# Reshaping a helical minibinder for a Streptomyces transcriptional regulator

The target is a transcriptional regulator from Streptomyces.

Target sequence: MPEAHETSVPHGVGVMMVPPWREGLVVAVLPDVYRDIVEIISDAPGPMQAKQIVPRIGLPTTTGKIEGTRGKLKRLVERGWLDEDTPGQFTLARQGPGRDRANSQ

Starting binder: HLSPEQRRRKRRIRRLIRRANSIIYELSDEKKELDKITKEMLEEAAKIKSPKKRKRLENEIDEEYARADNKIEDEAQAVLSLIYILLELLPQ

The two are predicted to dock like this:
């Protein structure tokens, strides 16, 4: 459905738009902050928490920044980019961008 | 090849998508204003001489911003879900 993105879905706006993951989508389609988060998790040796991600995206580990980052993580889970198998711990979605790793294991 | 009925449905669905996109643009404007106001509030808080009071207010501003920003992004994501459904309704 790539053509639907070009004609039917807003682009180039300030609001963060996380498309549902589907085969063929790369992280570059994500807004900058969401892309950074997914790349950080992709490079991590295990599940990550919001408070671990916050400093890696250049933010202080304050309650507000953690809360904002957790919101982004949950939106990524809802759209199939991440899994939250244990509350507050995030990994690449096994039915998404993490498929090759999961199958390799 | 779409029938005349299917072309009419396609036009109607496209109009609904356009209306849903308009909501996304309104949310984008709201987010820009929220970001601007929050930055100005933090600049004013930084002028507070008491370090304890300054830190407390900076934290409160950040927490309220996070809640407001999360609501805007959640609403945008919900509208995107509606757009995705409308795309599935298109003929062919």

Every structure and binding effect here is inferred by computation rather than observed in an experiment.

## Step 1: E73Q and Q77N

We begin on the binder's second helix with E73Q and Q77N, and predicted affinity holds about level. Glu73 forms salt bridges with the target's Lys72 and Arg75; neutral Gln73 instead hydrogen-bonds to the target backbone at Gly14 and Met16. The shorter Asn77 gives up Gln77's contacts with target Arg75 and Glu78, keeping a backbone bond to Arg79. Gains and losses may cancel. The starting design remains our reference, the best so far.

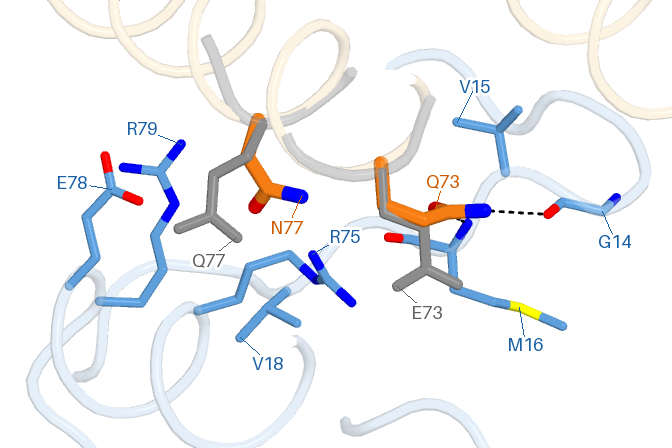
Q77N and E73Q near target Gly14, Met16, Arg75 and Arg79, with old side chains gray, new ones orange and target residues blue. The close-ups each come from a single predicted structure, whose polar contacts are dashed; the text goes by what most predictions agree on, which may be fewer bonds.

## Step 2: L27T

L27T, on the first helix, is predicted to diminish binding. Leucine and threonine both only graze the target's Val15, so the local contacts explain little. Farther away, the binder's Gln77 loses hydrogen bonds to target Arg75 and Glu78. We keep Leu27.

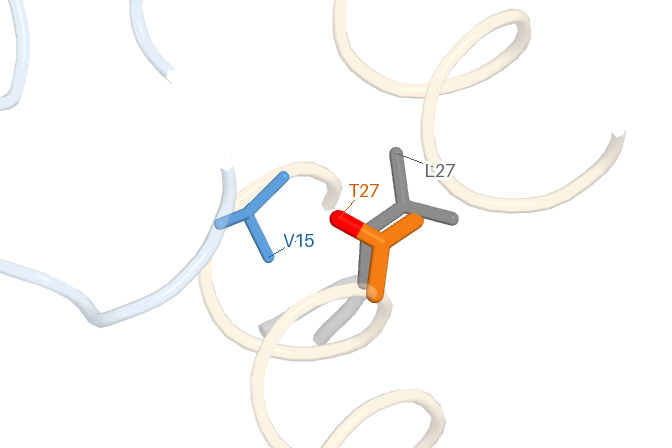
L27T beside target Val15.

## Step 3: A66R and L87Y

With A66R and L87Y on the second helix, the modelled interaction gets much weaker, and no reliable pose emerges. Ala66 fits against the target's Gly64 and Glu67, whereas Leu87 merely brushes its Val9. Arginine may be too large for the alanine's place, though we cannot separate the swaps. Both are dropped.

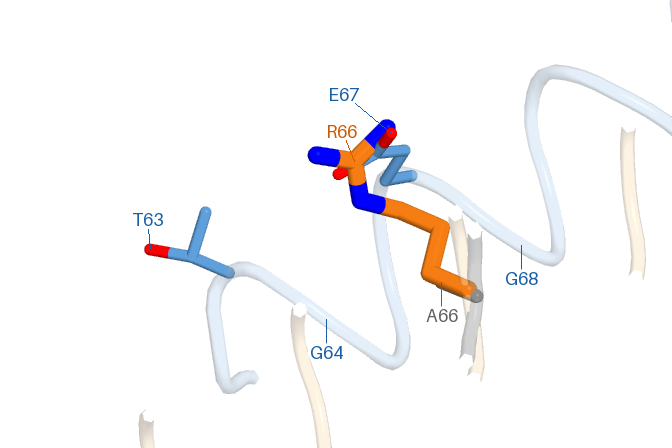
A66R laid onto the earlier pose, by target Thr63, Gly64, Glu67 and Gly68.

## Step 4: A66F and E73M

Next come A66F and E73M, and predicted affinity decreases sharply, leaving the binder's placement uncertain. Phenylalanine again puts bulk against target Gly64, while methionine cannot reproduce Glu73's salt bridges or its hydrogen bond to target Tyr34. Either could be responsible, and the reference stands.

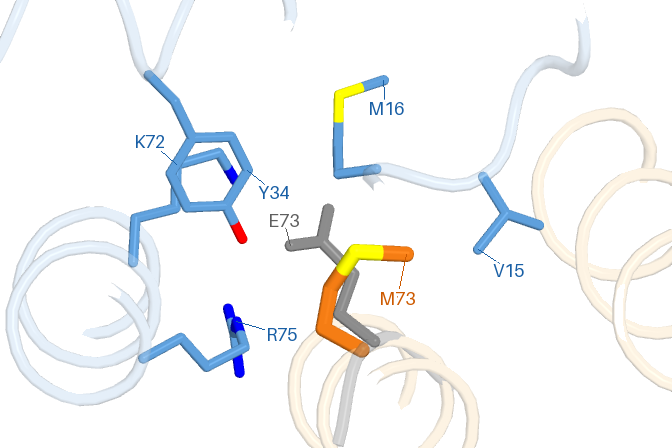
E73M laid onto the earlier pose, near target Tyr34, Lys72 and Arg75.

## Step 5: R18L and I24Y

On the first helix, R18L with I24Y is predicted to boost binding. Arg18 has no steady partner, but Leu18 rests against the target's Glu6. Ile24 touches target Pro10 and Met17; Tyr24 keeps the proline and hydrogen-bonds to the Val15 backbone. The pose shifts, and the binder's Gln77 now bonds to the target backbone at Met16 and Val18. We cannot divide the credit, and both swaps enter the reference.

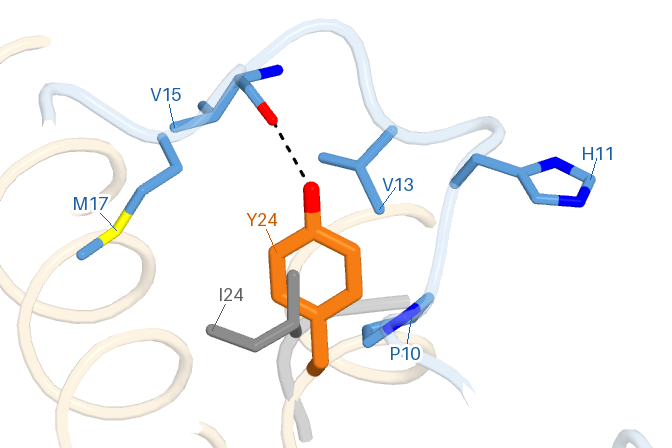
I24Y among target Pro10, Val13, Val15 and Met17.

## Step 6: R67K and A76E

R67K and A76E, both on the second helix, make the modelled interaction far weaker, with no dependable pose. The binder's Arg67 forms a salt bridge with the target's Glu67, which lysine could in principle preserve. Ala76 lies against target Val15, where a charged glutamate plausibly fits poorly. Neither swap is tested alone, and neither is kept.

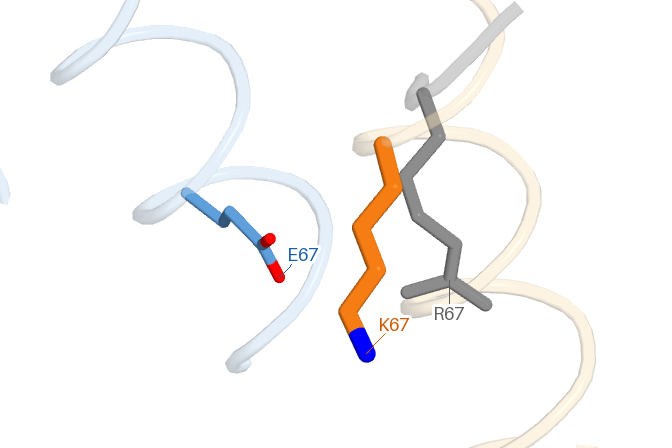
R67K beside target Glu67.

## Step 7: E63M and E73P

For E63M with E73P, we see a large decrease in predicted affinity, and the complex cannot be modelled with confidence. Glu63 leans on the target's Thr63, and Glu73 bonds to its Tyr34 and Lys72. Proline lacks a backbone amide hydrogen and tends to kink helices, making it the likelier culprit. The reference is unchanged.

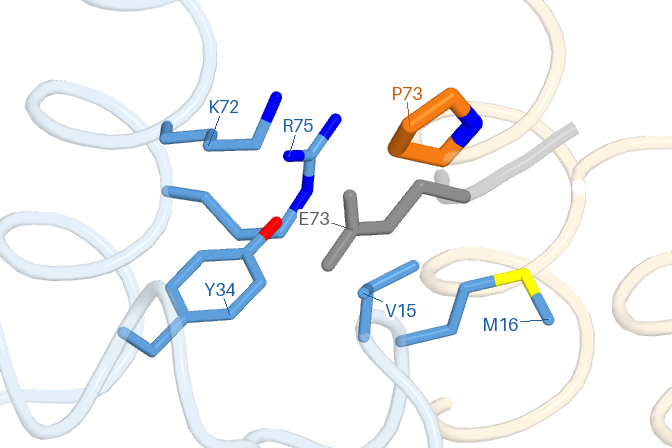
E73P near target Val15, Tyr34, Lys72 and Arg75.

## Step 8: D74H and Q77L

Together, D74H and Q77L are predicted to diminish binding greatly, and no convincing pose remains. Histidine removes the negative charge that pairs Asp74 with target Arg75. Leucine's side chain cannot make Gln77's hydrogen bonds to the target backbone at Met16 and Val18. Losing two polar anchors may be too much, so we discard the pair.

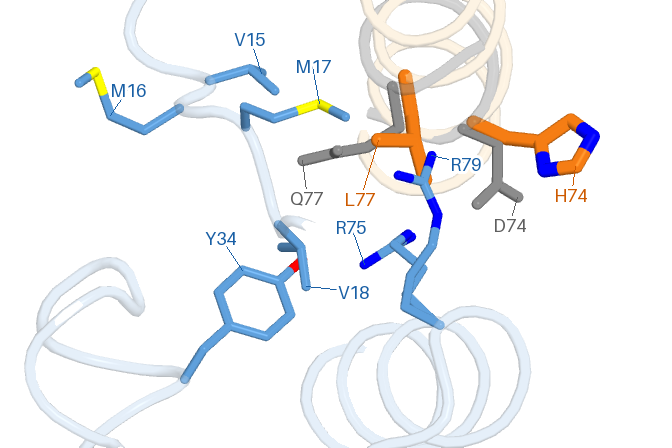
Q77L and D74H laid onto the earlier pose, near target Met16, Val18, Arg75 and Arg79.

## Step 9: I83L and L87I

Late in the second helix, I83L and L87I leave predicted affinity essentially unchanged. Leu83 touches the target's Pro10 as isoleucine did, and Ile87 keeps the contact with target Thr7 while adding Ser8. These similar hydrophobic side chains appear interchangeable here. We stay with the reference.

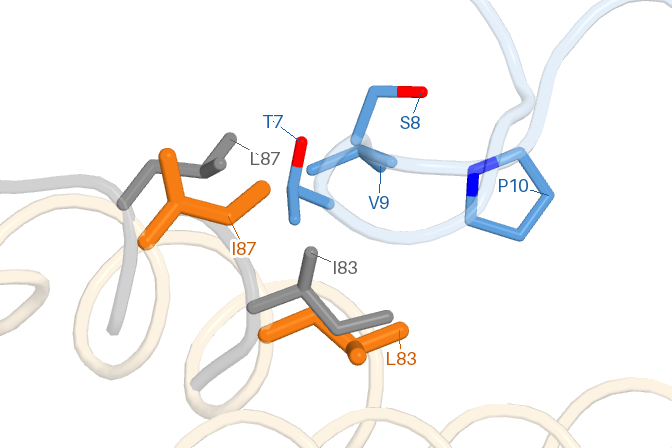
L87I and I83L along target Thr7, Ser8, Val9 and Pro10.

## Step 10: R67Y and I83Y

The modelled interaction gets weaker with R67Y and I83Y. Tyr83 still meets the target's Pro10, but Tyr67 finds no steady partner, and the salt bridge to target Glu67 disappears. The binder's Ala66 loses touch with that glutamate too. The missing charge pair is a plausible cause, and both swaps are set aside.

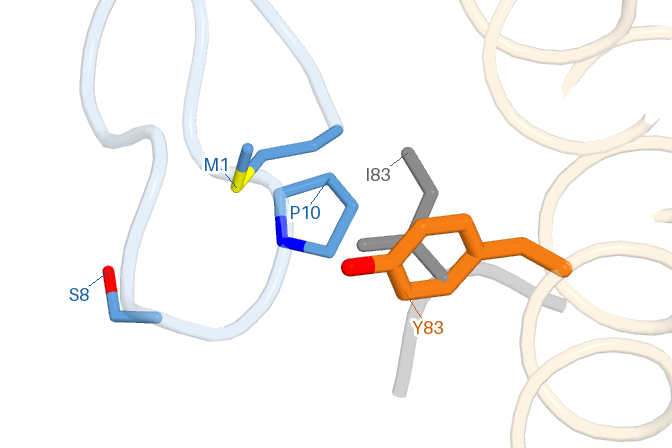
I83Y near target Met1, Ser8 and Pro10.

## Step 11: L80F and S81V

Now take the neighbors L80F and S81V: predicted affinity decreases steeply, and the pose is unresolved. Leu80 nestles against target Pro10 and Met17, where phenylalanine may crowd. Valine lacks the hydroxyl that lets Ser81 bond to target Arg79. We carry neither forward.

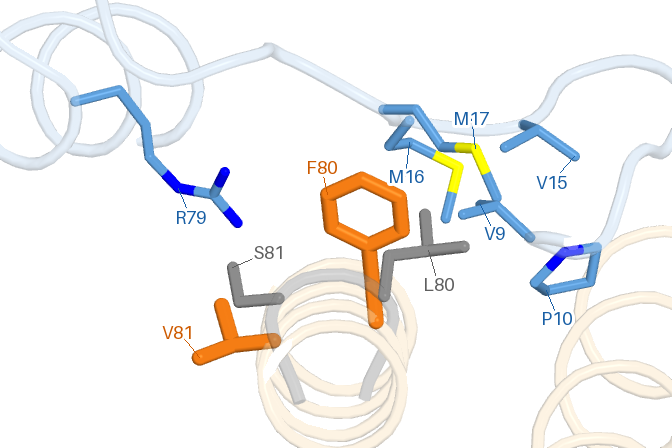
L80F and S81V near target Pro10, Met17 and Arg79.

## Step 12: Y24K

On its own, Y24K is predicted to diminish binding. Lysine touches the target's Met17 but gives up tyrosine's contact with Pro10 and its bond to the Val15 backbone, and the pose shifts. This nonpolar stretch of target loop probably prefers an uncharged partner. Tyr24 stays.

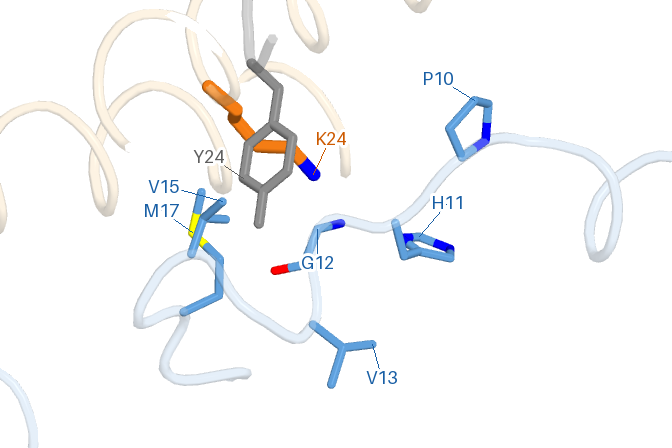
Y24K among target Pro10, Val13, Val15 and Met17.

## Step 13: E63N and L80M

Predicted affinity decreases with E63N and L80M. Met80 retains leucine's contacts with target Pro10 and Met17. Asn63 trades glutamate's contact with target Thr63 for a hydrogen bond to the Gly64 backbone. Nearby, the binder's Ala66 and Arg67 both let go of target Glu67, which may account for the decline. The reference holds.

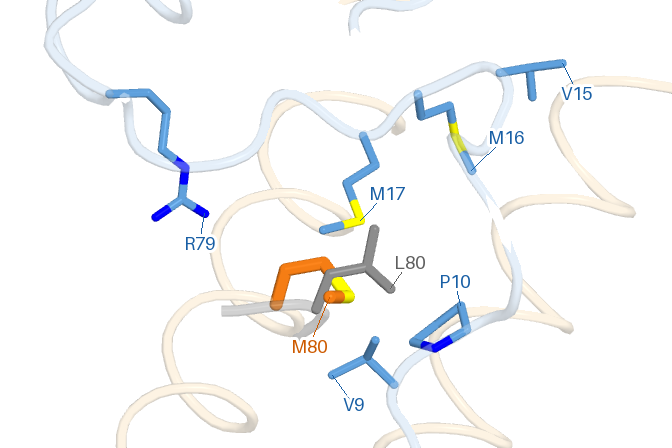
L80M near target Val9, Pro10, Met17 and Arg79.

## Step 14: L18I

L18I, back on the first helix, leaves the modelled interaction about as strong as before. Isoleucine loses leucine's contact with target Glu6, suggesting that this contact contributes little. We retain Leu18.

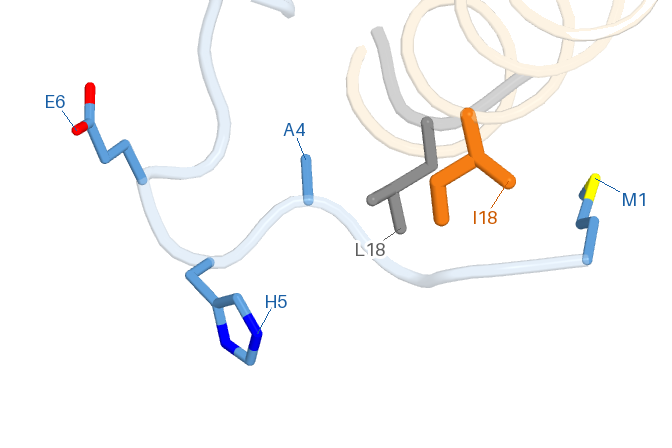
L18I near target Ala4, His5 and Glu6.

## Step 15: E73Q and L80Q

We pair E73Q with L80Q, and predicted affinity increases. Gln73 stays against the target's Arg75 but drops the bonds to its Tyr34 and Lys72. Gln80 keeps leucine's contact with target Met17, exchanges Pro10 for Val9, and adds a hydrogen bond to Arg79. Glutamine may suit this border, its carbon chain facing nonpolar residues and its amide reaching the arginine. E73Q brought no net gain in step 1, but it had a different partner and background, so the credit remains shared. Both swaps join the reference.

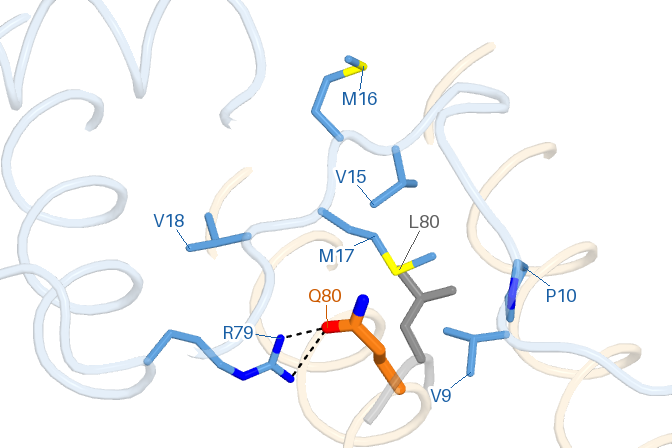
L80Q among target Val9, Pro10, Met17 and Arg79.

## Step 16: I17N and L87D

I17N on the first helix and L87D on the second have little effect on predicted affinity. Ile17 and Leu87 only skim the target's Thr7 and Val9, respectively, and their polar replacements make no lasting contacts. Both positions seem peripheral. The reference does not change.

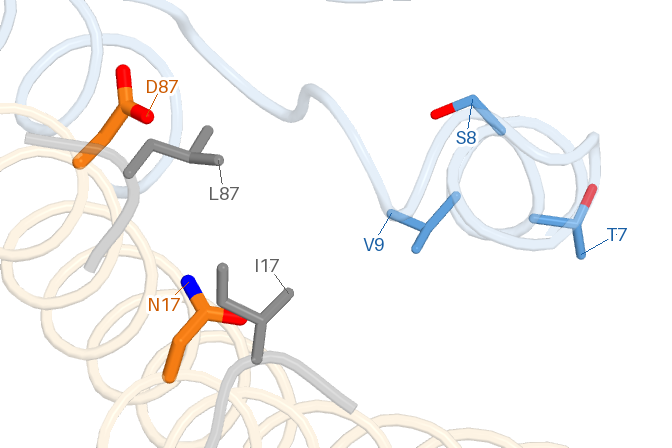
I17N and L87D near target Thr7, Ser8 and Val9.

## Step 17: Q77T and Q80L

With Q77T and Q80L, the modelled interaction gets much weaker, and no trustworthy pose is found. In the reference, Gln77 hydrogen-bonds to target Arg75, Glu78 and Arg79, and Gln80 also bonds to Arg79. Leucine at 80 was tolerated earlier, so suspicion falls on threonine, which is short, branched and less comfortable in a helix. We keep both glutamines.

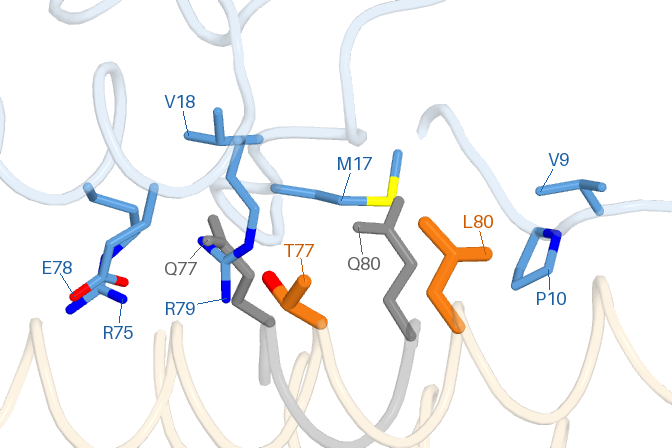
Q77T and Q80L near target Met17, Arg75, Glu78 and Arg79.

## Step 18: Y24I

Y24I restores the original residue and is predicted to boost binding. Isoleucine keeps target Pro10 and Met17 while giving up Val15 and its backbone hydrogen bond. Elsewhere, the binder's Ser28 meets target Gly12, and Gln73 bonds to the target's Gly14 backbone. The smaller side chain may let this loop settle better. Tyrosine arrived in step 5 with another swap and different neighbors, so its value may depend on context. This design becomes the reference.

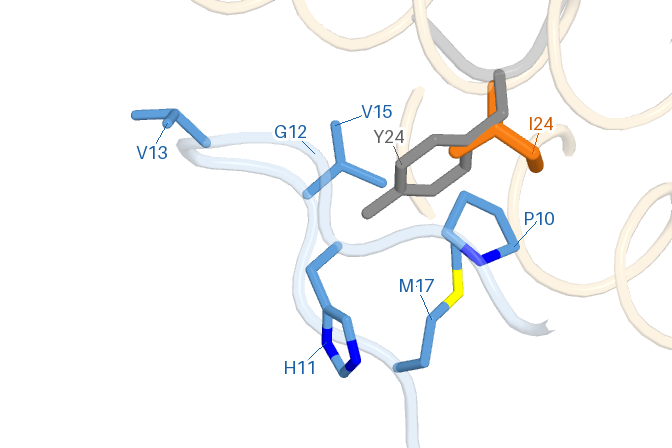
Y24I among target Pro10, Gly12, Val15 and Met17.

## Step 19: N70I and Q80K

N70I with Q80K brings a large decrease in predicted affinity, and the binder has no well-defined placement. Isoleucine cannot supply Asn70's hydrogen bonds to target Arg75 and the Glu67 backbone. Lysine puts a positive charge where Gln80 rests on target Val9 and Met17, close to Arg79. Either may hurt, and both are dropped.

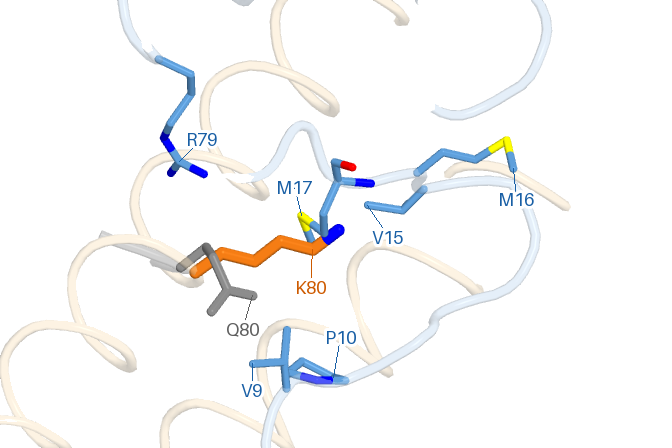
Q80K laid onto the earlier pose, near target Val9, Met17 and Arg79.

## What this target wants

The best design comes from step 18 and carries R18L, E73Q and L80Q. Its predicted affinity is far higher than that of the starting binder, and its interface is modelled with confidence.

Final binder: HLSPEQRRRKRRIRRLILRANSIIYELSDEKKELDKITKEMLEEAAKIKSPKKRKRLENEIDEEYARADNKIQDEAQAVQSLIYILLELLPQ

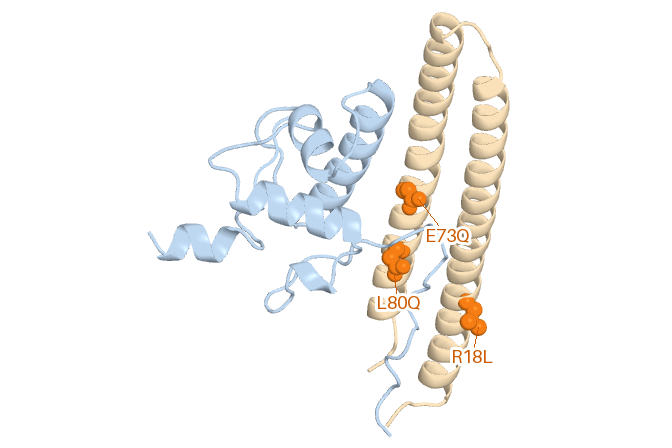
The final complex, with the target pale blue, the binder pale orange and side chains that differ from the start as orange spheres.

Against the target loop from Val9 to Met17, the predictions favor uncharged side chains of modest size: isoleucine at binder position 24, alanine at 76 and glutamine at 80. They also favor keeping Leu27, although it makes little direct contact.

Along the target's helical surface, they favor a small Ala66 against Gly64, and two charge pairs: binder Arg67 with target Glu67, and binder Asp74 with target Arg75. The binder's Asn70, Gln73, Gln77 and Ser81 supply the hydrogen bonds. Binder positions 17 and 87 appear forgiving, and 18 and 83 accept leucine or isoleucine.

The predictions argue against lysine at binder position 24. Less certainly, because these swaps came in pairs, they discourage bulk at 66, proline at 73, charge at 76 or 80, and nonpolar replacements for the residues that bond to the target's Arg75 and Arg79.